# Nanobody variants against a Holliday junction resolvase

The target was a Holliday junction resolvase from Bacillota, an enzyme that cuts four-way DNA junctions. Its site combined acidic helical surfaces with neighbouring strands, loops and hydrophobic patches.

Target sequence: MAKSEGQVRSRKQEQRITRSLKEIGMQARTQMASGSLWFAKSDVVSDLFQIEAKTRAKASKTMSIKKEWMDKIGQEAFEEGKLPALAFSFGDSTDYFVLKDQDFLALIEELIELRKRGEQDA

Starting nanobody: QGQLVESGGGLVQPGGSLRLSCADAGDISTALMLAWYRQAPGKERELVAPILLPSLTQHADFVKGRFTISRDNAKSTLYLQMNSLKPEDTAMYYCARRLWGLMDLGDLYWGQGTRVTVSA

In silico complex, binder last:
Amino acid sequence: MAKSEGQVRSRKQEQRITRSLKEIGMQARTQMASGSLWFAKSDVVSDLFQIEAKTRAKASKTMSIKKEWMDKIGQEAFEEGKLPALAFSFGDSTDYFVLKDQDFLALIEELIELRKRGEQDA
Amino acid sequence: QGQLVESGGGLVQPGGSLRLSCADAGDISTALMLAWYRQAPGKERELVAPILLPSLTQHADFVKGRFTISRDNAKSTLYLQMNSLKPEDTAMYYCARRLWGLMDLGDLYWGQGTRVTVSA
Repeated sequence: MAKSEGQVRSRKQEQRITRSLKEIGMQARTQMASGSLWFAKSDVVSDLFQIEAKTRAKASKTMSIKKEWMDKIGQEAFEEGKLPALAFSFGDSTDYFVLKDQDFLALIEELIELRKRGEQDA
Repeated sequence: QGQLVESGGGLVQPGGSLRLSCADAGDISTALMLAWYRQAPGKERELVAPILLPSLTQHADFVKGRFTISRDNAKSTLYLQMNSLKPEDTAMYYCARRLWGLMDLGDLYWGQGTRVTVSA
């Protein structure tokens, strides 16, 4: 049975995100499709994040985000000792990420601390 | 790689408090995740509270408001403050860490555990 355009775009999105994470030095992999891992829930995993990916079957200017998506990935990430992220696209190759505010701020705090250490070492 | 050593367990009455310690976490400053897990008799090991990154703490719903994870970098020690203890909290408590670049629960480094018993 041939895959739909939506399934192809979803797979390409997952692979694109995985590649981008690896290029900046993270460990990352795509999870196998849910049919091949009946208990797998997230689409992309890295050493820091569990990522649920969403894409439109066709290009679009809008997308609604369901709170249940964030709740689901939040629980999955907690169980794996990681941070949750929702990734989506409007059907093109640009990905947008949704994080909880405290997780976003914790990442910025780490960046600030690293810059302080770099200035002291310089 | 340092060895994780838990202490502070014991027998306590319901409503009581204990503070668990995890010493010799020599990788504490380089760990992506530090955490307390527990395993009750007949149950699987479950995450109680992690610290992700230097400062981001979380807690499982079943301990929220009662338990607080913290760390003291100067002493290389991870803590779990347990208040309002219930019989359901009776378990073996384990300290664990995972380093950057490691992706799975199988990559956790574990201590040997400390026993907490909550009974009248």

All structures and binding effects here were predicted, and none was measured experimentally. Numbering is sequential along each chain. Each round mutated the incumbent, the best design up to that point.

## Round 1: R98V and L102S

Carrying R98V and L102S, the nanobody was predicted to bind far more weakly than the incumbent. In CDR3, R98 had hydrogen-bonded to the backbone of target D47 and G81, while L102 only grazed D47. The variant could not be placed reliably, but valine's inability to make those bonds was a plausible cause.

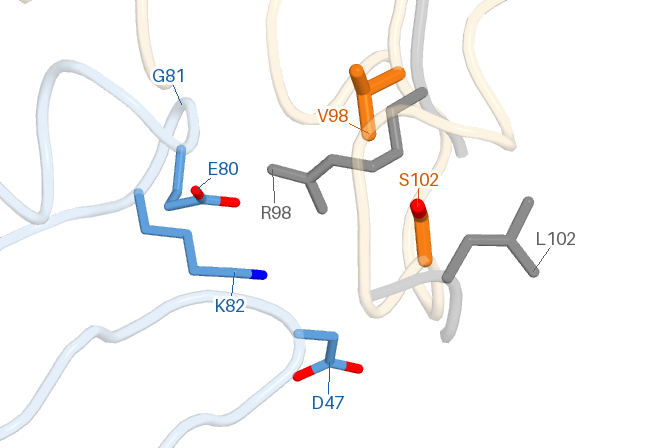
R98V and L102S near target D47, E80, G81 and K82, with old side chains gray, new ones orange and target residues blue. Only one of the repeated predictions is pictured each time, with dashes for its possible hydrogen bonds; some don't hold up in repeat predictions, and the text doesn't count them.

## Round 2: L52D and S55H

L52D and S55H in CDR2, compared with the incumbent, produced much looser predicted binding. L52 had rested against target G81, K82 and L83, and S55 had hydrogen-bonded to target E109. No dependable pose emerged, though burying a charge at position 52 would probably be costly.

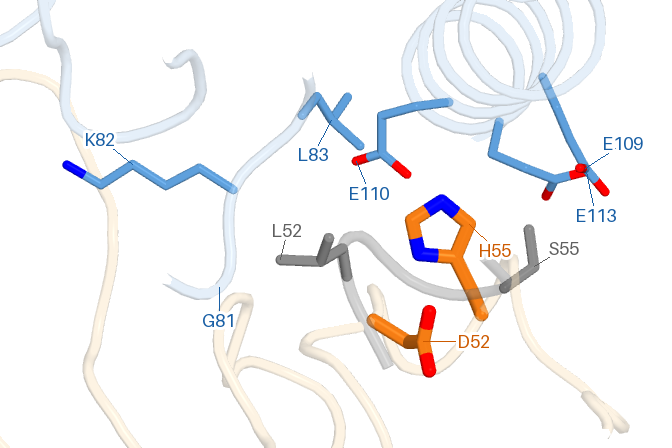
L52D and S55H laid onto the earlier pose, near target G81, K82, L83 and E109.

## Round 3: L102Q

The thing to know about L102Q is that it strengthened the modelled interaction, and it was carried forward. Both leucine and glutamine at this CDR3 position merely brushed target D47, so the contacts did not explain the gain.

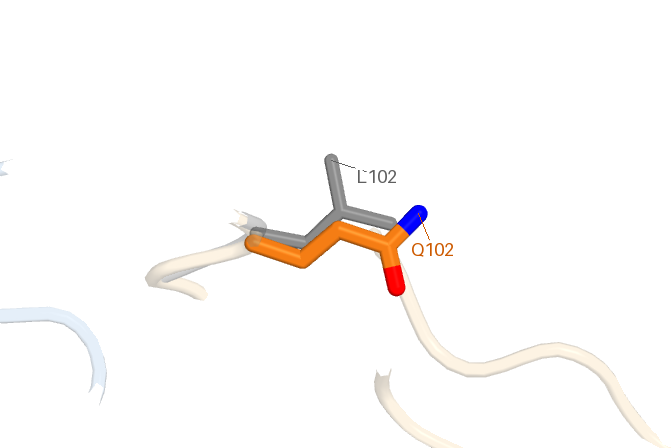
L102Q, with no target residue near enough to draw.

## Round 4: S55K and M103V

The short version for S55K and M103V: likely no change in predicted binding, so neither was kept. K55 replaced a hydrogen bond with salt bridges to target E109 and E113, while the shorter V103 in CDR3 lost target A28 and R29. The effects may have cancelled, or both may have been small.

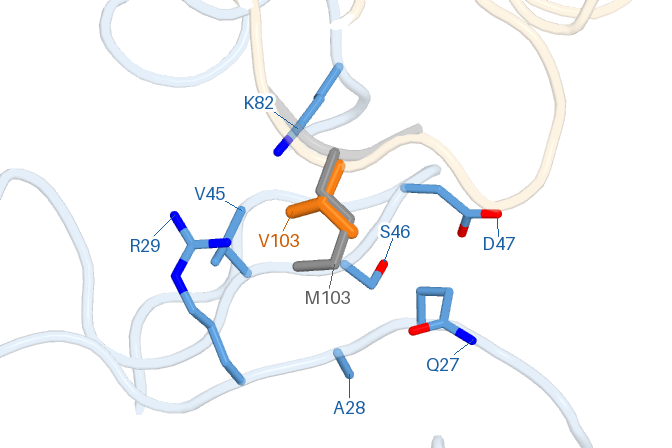
M103V near target Q27, A28, R29, V45 and S46.

## Round 5: P54H and S55H

With P54H and S55H, the nanobody was predicted to be a stronger binder and became the incumbent. In CDR2, P54 had simply leaned on target E110, whereas H54 added side-chain and backbone hydrogen bonds. H55 lay against target E109 without serine's hydrogen bond. Offering donors to the acidic helix, which proline cannot do, may have helped, although neither mutation was tested alone.

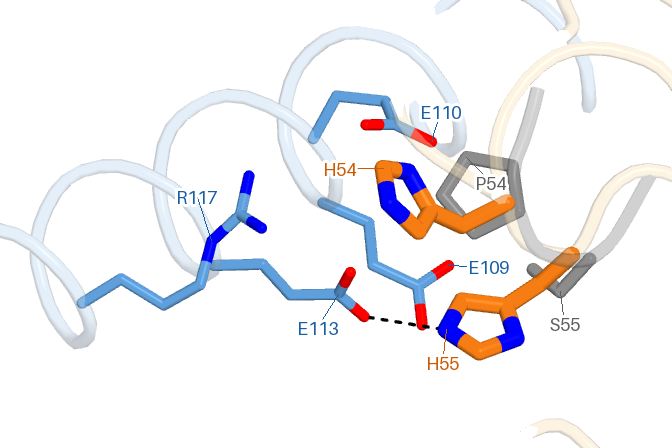
P54H and S55H near target E109, E110, E113 and R117.

## Round 6: D104P

Set against the incumbent, D104P gave looser computed binding and was dropped. The CDR3 aspartate had formed a salt bridge with target R29, while proline only skimmed target Q27. Losing the charge pair probably mattered, and proline may also have reshaped the loop.

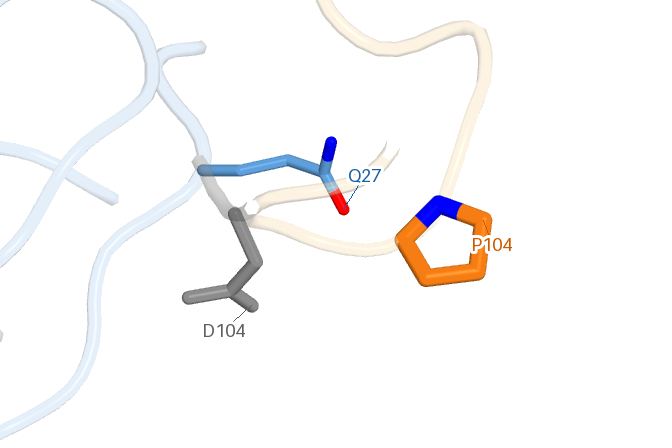
D104P near target Q27, with the old binder laid onto the new pose.

## Round 7: L52I, H54R and M103I

The main point about L52I, H54R and M103I is that together they strengthened the predicted interaction, and all were kept. I52 retained leucine's contacts with target G81, K82 and L83. R54 formed a salt bridge with target E110 and reached E113, despite approaching the positive R117. I103 gave up target R29 and D47 but held Q27, A28, V45, S46 and the backbone bond to K82. No single mutation could be credited.

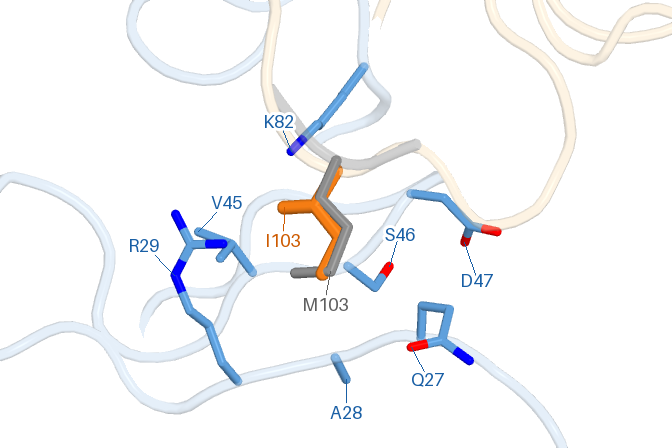
M103I near target Q27, A28, V45, S46 and K82.

## Round 8: L53G and W100Y

In brief, for L53G and W100Y: far worse expected binding. L53 in CDR2 had nestled against target L48, A106 and E110, and W100 in CDR3 had also covered L48. Both replacements hardly reached the target, suggesting that lost hydrophobic packing was the cost.

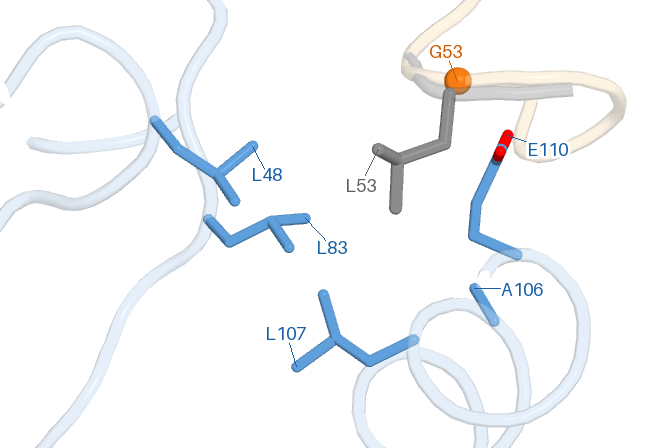
L53G near target L48, A106 and E110.

## Round 9: I52N and L53F

Carrying I52N and L53F, the design was modelled as a much weaker binder than the incumbent. Polar N52 lost target G81 and K82 and scarcely met L83. F53 kept target E110 but lost L48 and A106. Polarity at one position, a poorly fitting ring at the other, or both could have been responsible.

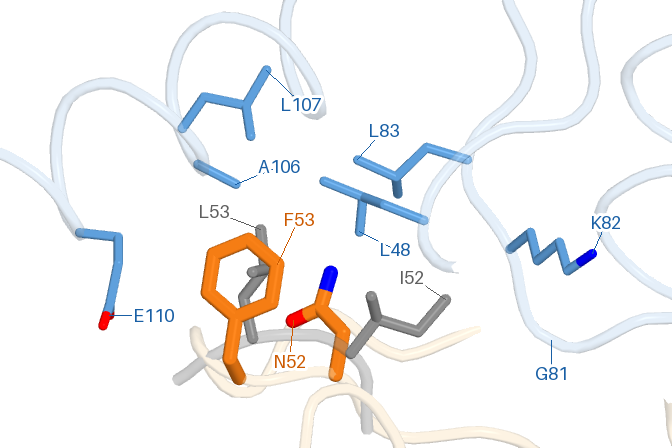
I52N and L53F near target L48, G81, L83, A106 and E110.

## Round 10: L56N

L56N, compared with the incumbent, produced about equivalent predicted binding and was not retained. This CDR2 leucine had touched target L83, Q102, D103 and A106. Asparagine lost L83 but hydrogen-bonded to target Q102 and D103, apparently a fair exchange of packing for polar contacts.

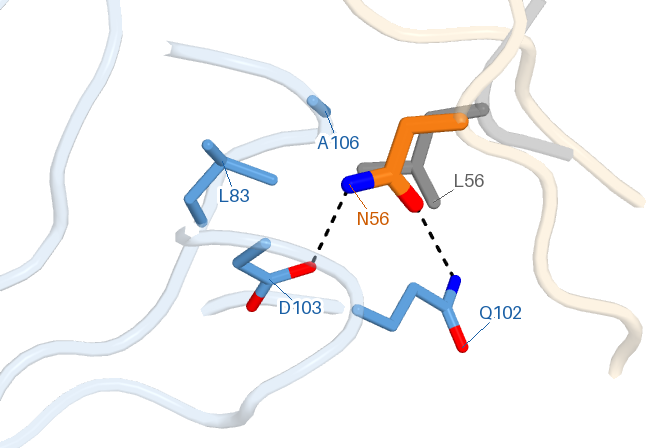
L56N near target L83, Q102, D103 and A106.

## Round 11: L53V

The thing to know about L53V is that it greatly weakened the computed interaction. Leucine's packing against target L48, A106 and E110 gave way to glancing contacts, and binder R54 lost its backbone bond to target E110. Valine is also hydrophobic, so reach and shape seemed to matter here.

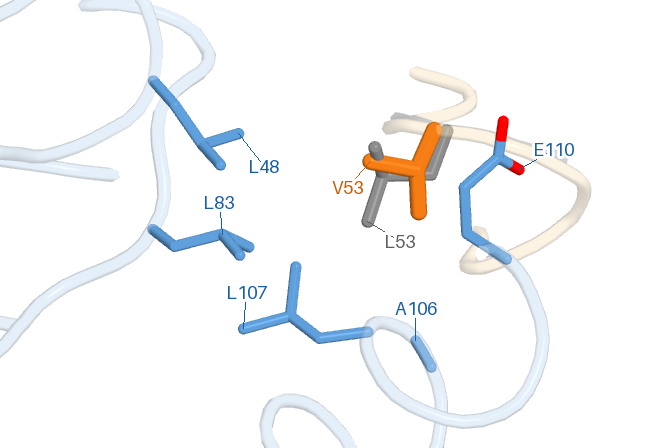
L53V near target L48, A106, L107 and E110.

## Round 12: L56F and Q102R

The short version for L56F and Q102R: worse predicted binding. F56 met the same target residues as leucine, and binder R102 remained as marginal to target D47 as glutamine had been. Binder H55 lost a hydrogen bond to target E109, but the mutated residues' own contacts offered no explanation.

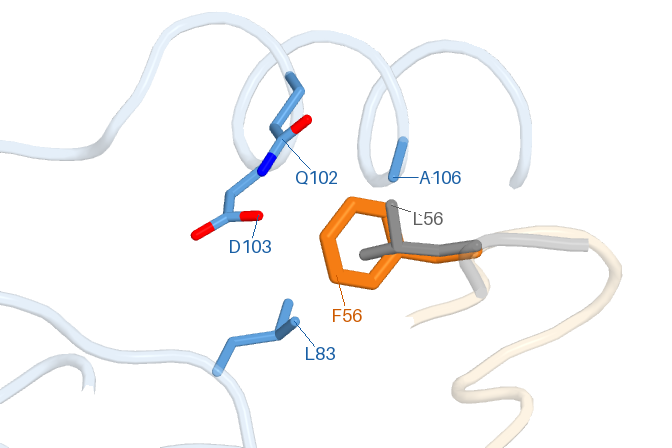
L56F near target L83, Q102, D103 and A106.

## Round 13: R54N and I103Q

With R54N and I103Q, the nanobody was expected to bind far more weakly than the incumbent. N54 traded the salt bridge to target E110 for a hydrogen bond. Q103 lost isoleucine's packing and its backbone bond to target K82, and binder D104 lost its salt bridge with target R29. A polar residue may suit that strand surface poorly, though the two mutations were not separated.

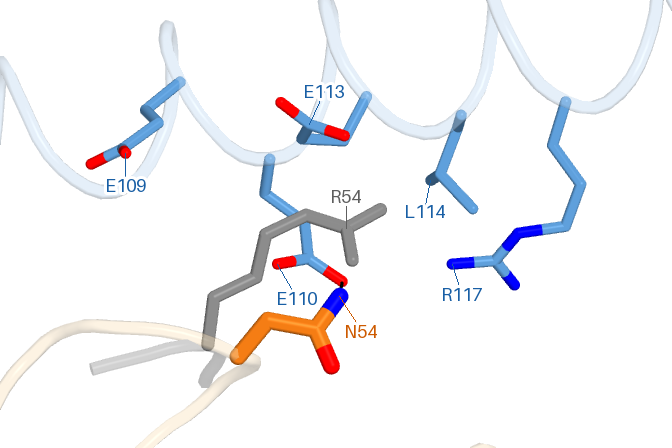
R54N near target E109, E110, E113 and R117.

## Round 14: R98E

Relative to the incumbent, R98E produced far looser modelled binding. Arginine had hydrogen-bonded to the backbone of target E80 and G81 despite the like charge of nearby K82. Glutamate gained a salt bridge with K82 but could not donate to backbone carbonyls, which suggested that those bonds outweighed simple charge matching.

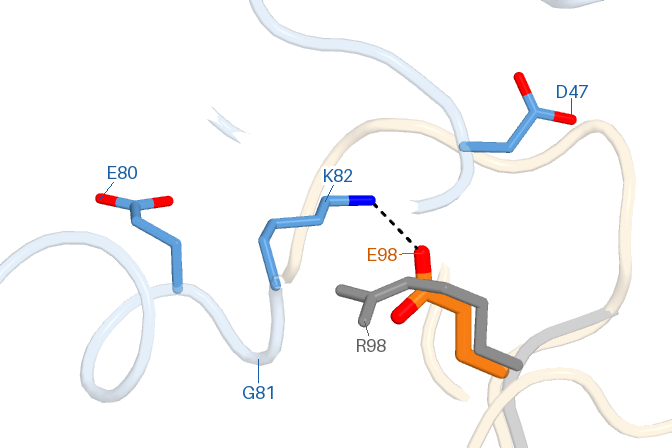
R98E near target D47, E80, G81 and K82.

## Round 15: M33L, R54L and L56N

The main point about M33L, R54L and L56N is that they left the predicted interaction about the same, so the incumbent stayed. In CDR1, L33 sat against target G81 as methionine had. L54 lost the salt bridge to target E110 but kept the backbone bond and lay along E109 and E113. N56 again bonded to target Q102 and D103. In this combination, arginine's charge appeared dispensable.

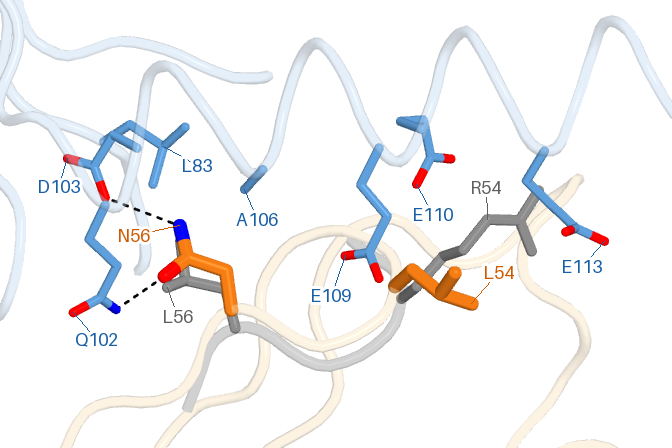
R54L and L56N near target Q102, D103, E109, E110 and E113.

## Round 16: R54F and L105H

In brief, for R54F and L105H: worse computed binding. F54 reached target L114 but gave up the salt bridge to E110, while H105 in CDR3 lost most of leucine's contact with target E80. Either change could have contributed.

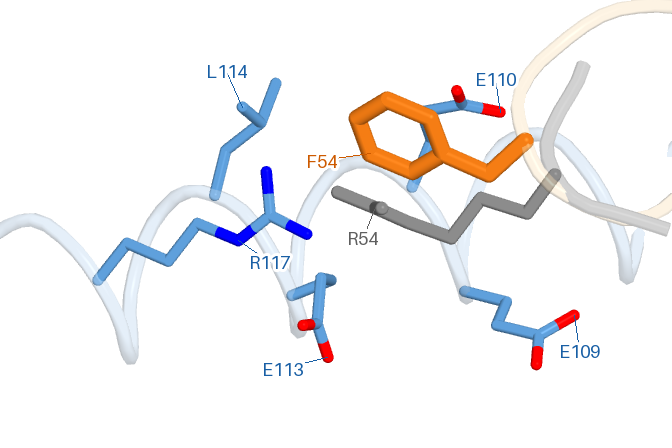
R54F near target E110, E113, L114 and R117.

## The best design and what the predictions favored

The round 7 design ranked best, with predicted binding far better than the start and a moderately confident interface. It carried L52I, P54R, S55H, L102Q and M103I.

Final nanobody: QGQLVESGGGLVQPGGSLRLSCADAGDISTALMLAWYRQAPGKERELVAPIILRHLTQHADFVKGRFTISRDNAKSTLYLQMNSLKPEDTAMYYCARRLWGQIDLGDLYWGQGTRVTVSA

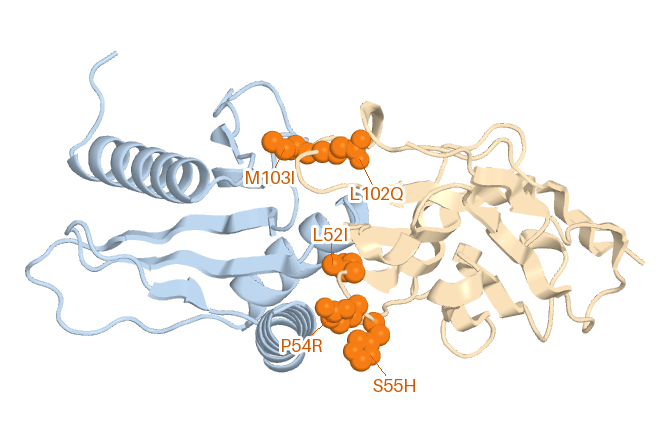
The final complex, with the target pale blue, the binder pale orange and side chains that differ from the start as orange spheres.

In CDR2, the predictions favored leucine or isoleucine at binder position 52, against target G81 to L83, and leucine at 53, against target L48 and A106. Beside the acidic helix, they favored histidine or arginine at 54 together with histidine at 55, although leucine at 54 was tolerated in one combination. Position 56 accepted leucine or asparagine.

In CDR3, they favored R98 for bonding to the target backbone, a nonpolar residue at 103 against the strands, and D104 opposite target R29. Glutamine was preferred at binder position 102 for no evident structural reason.

The clearest things to avoid were shortening L53, reversing the charge at 98 and placing proline at 104. Paired mutations also argued, less directly, against polar residues at 52 or 103, phenylalanine at 53, 54 or 56, and replacing W100 or L105.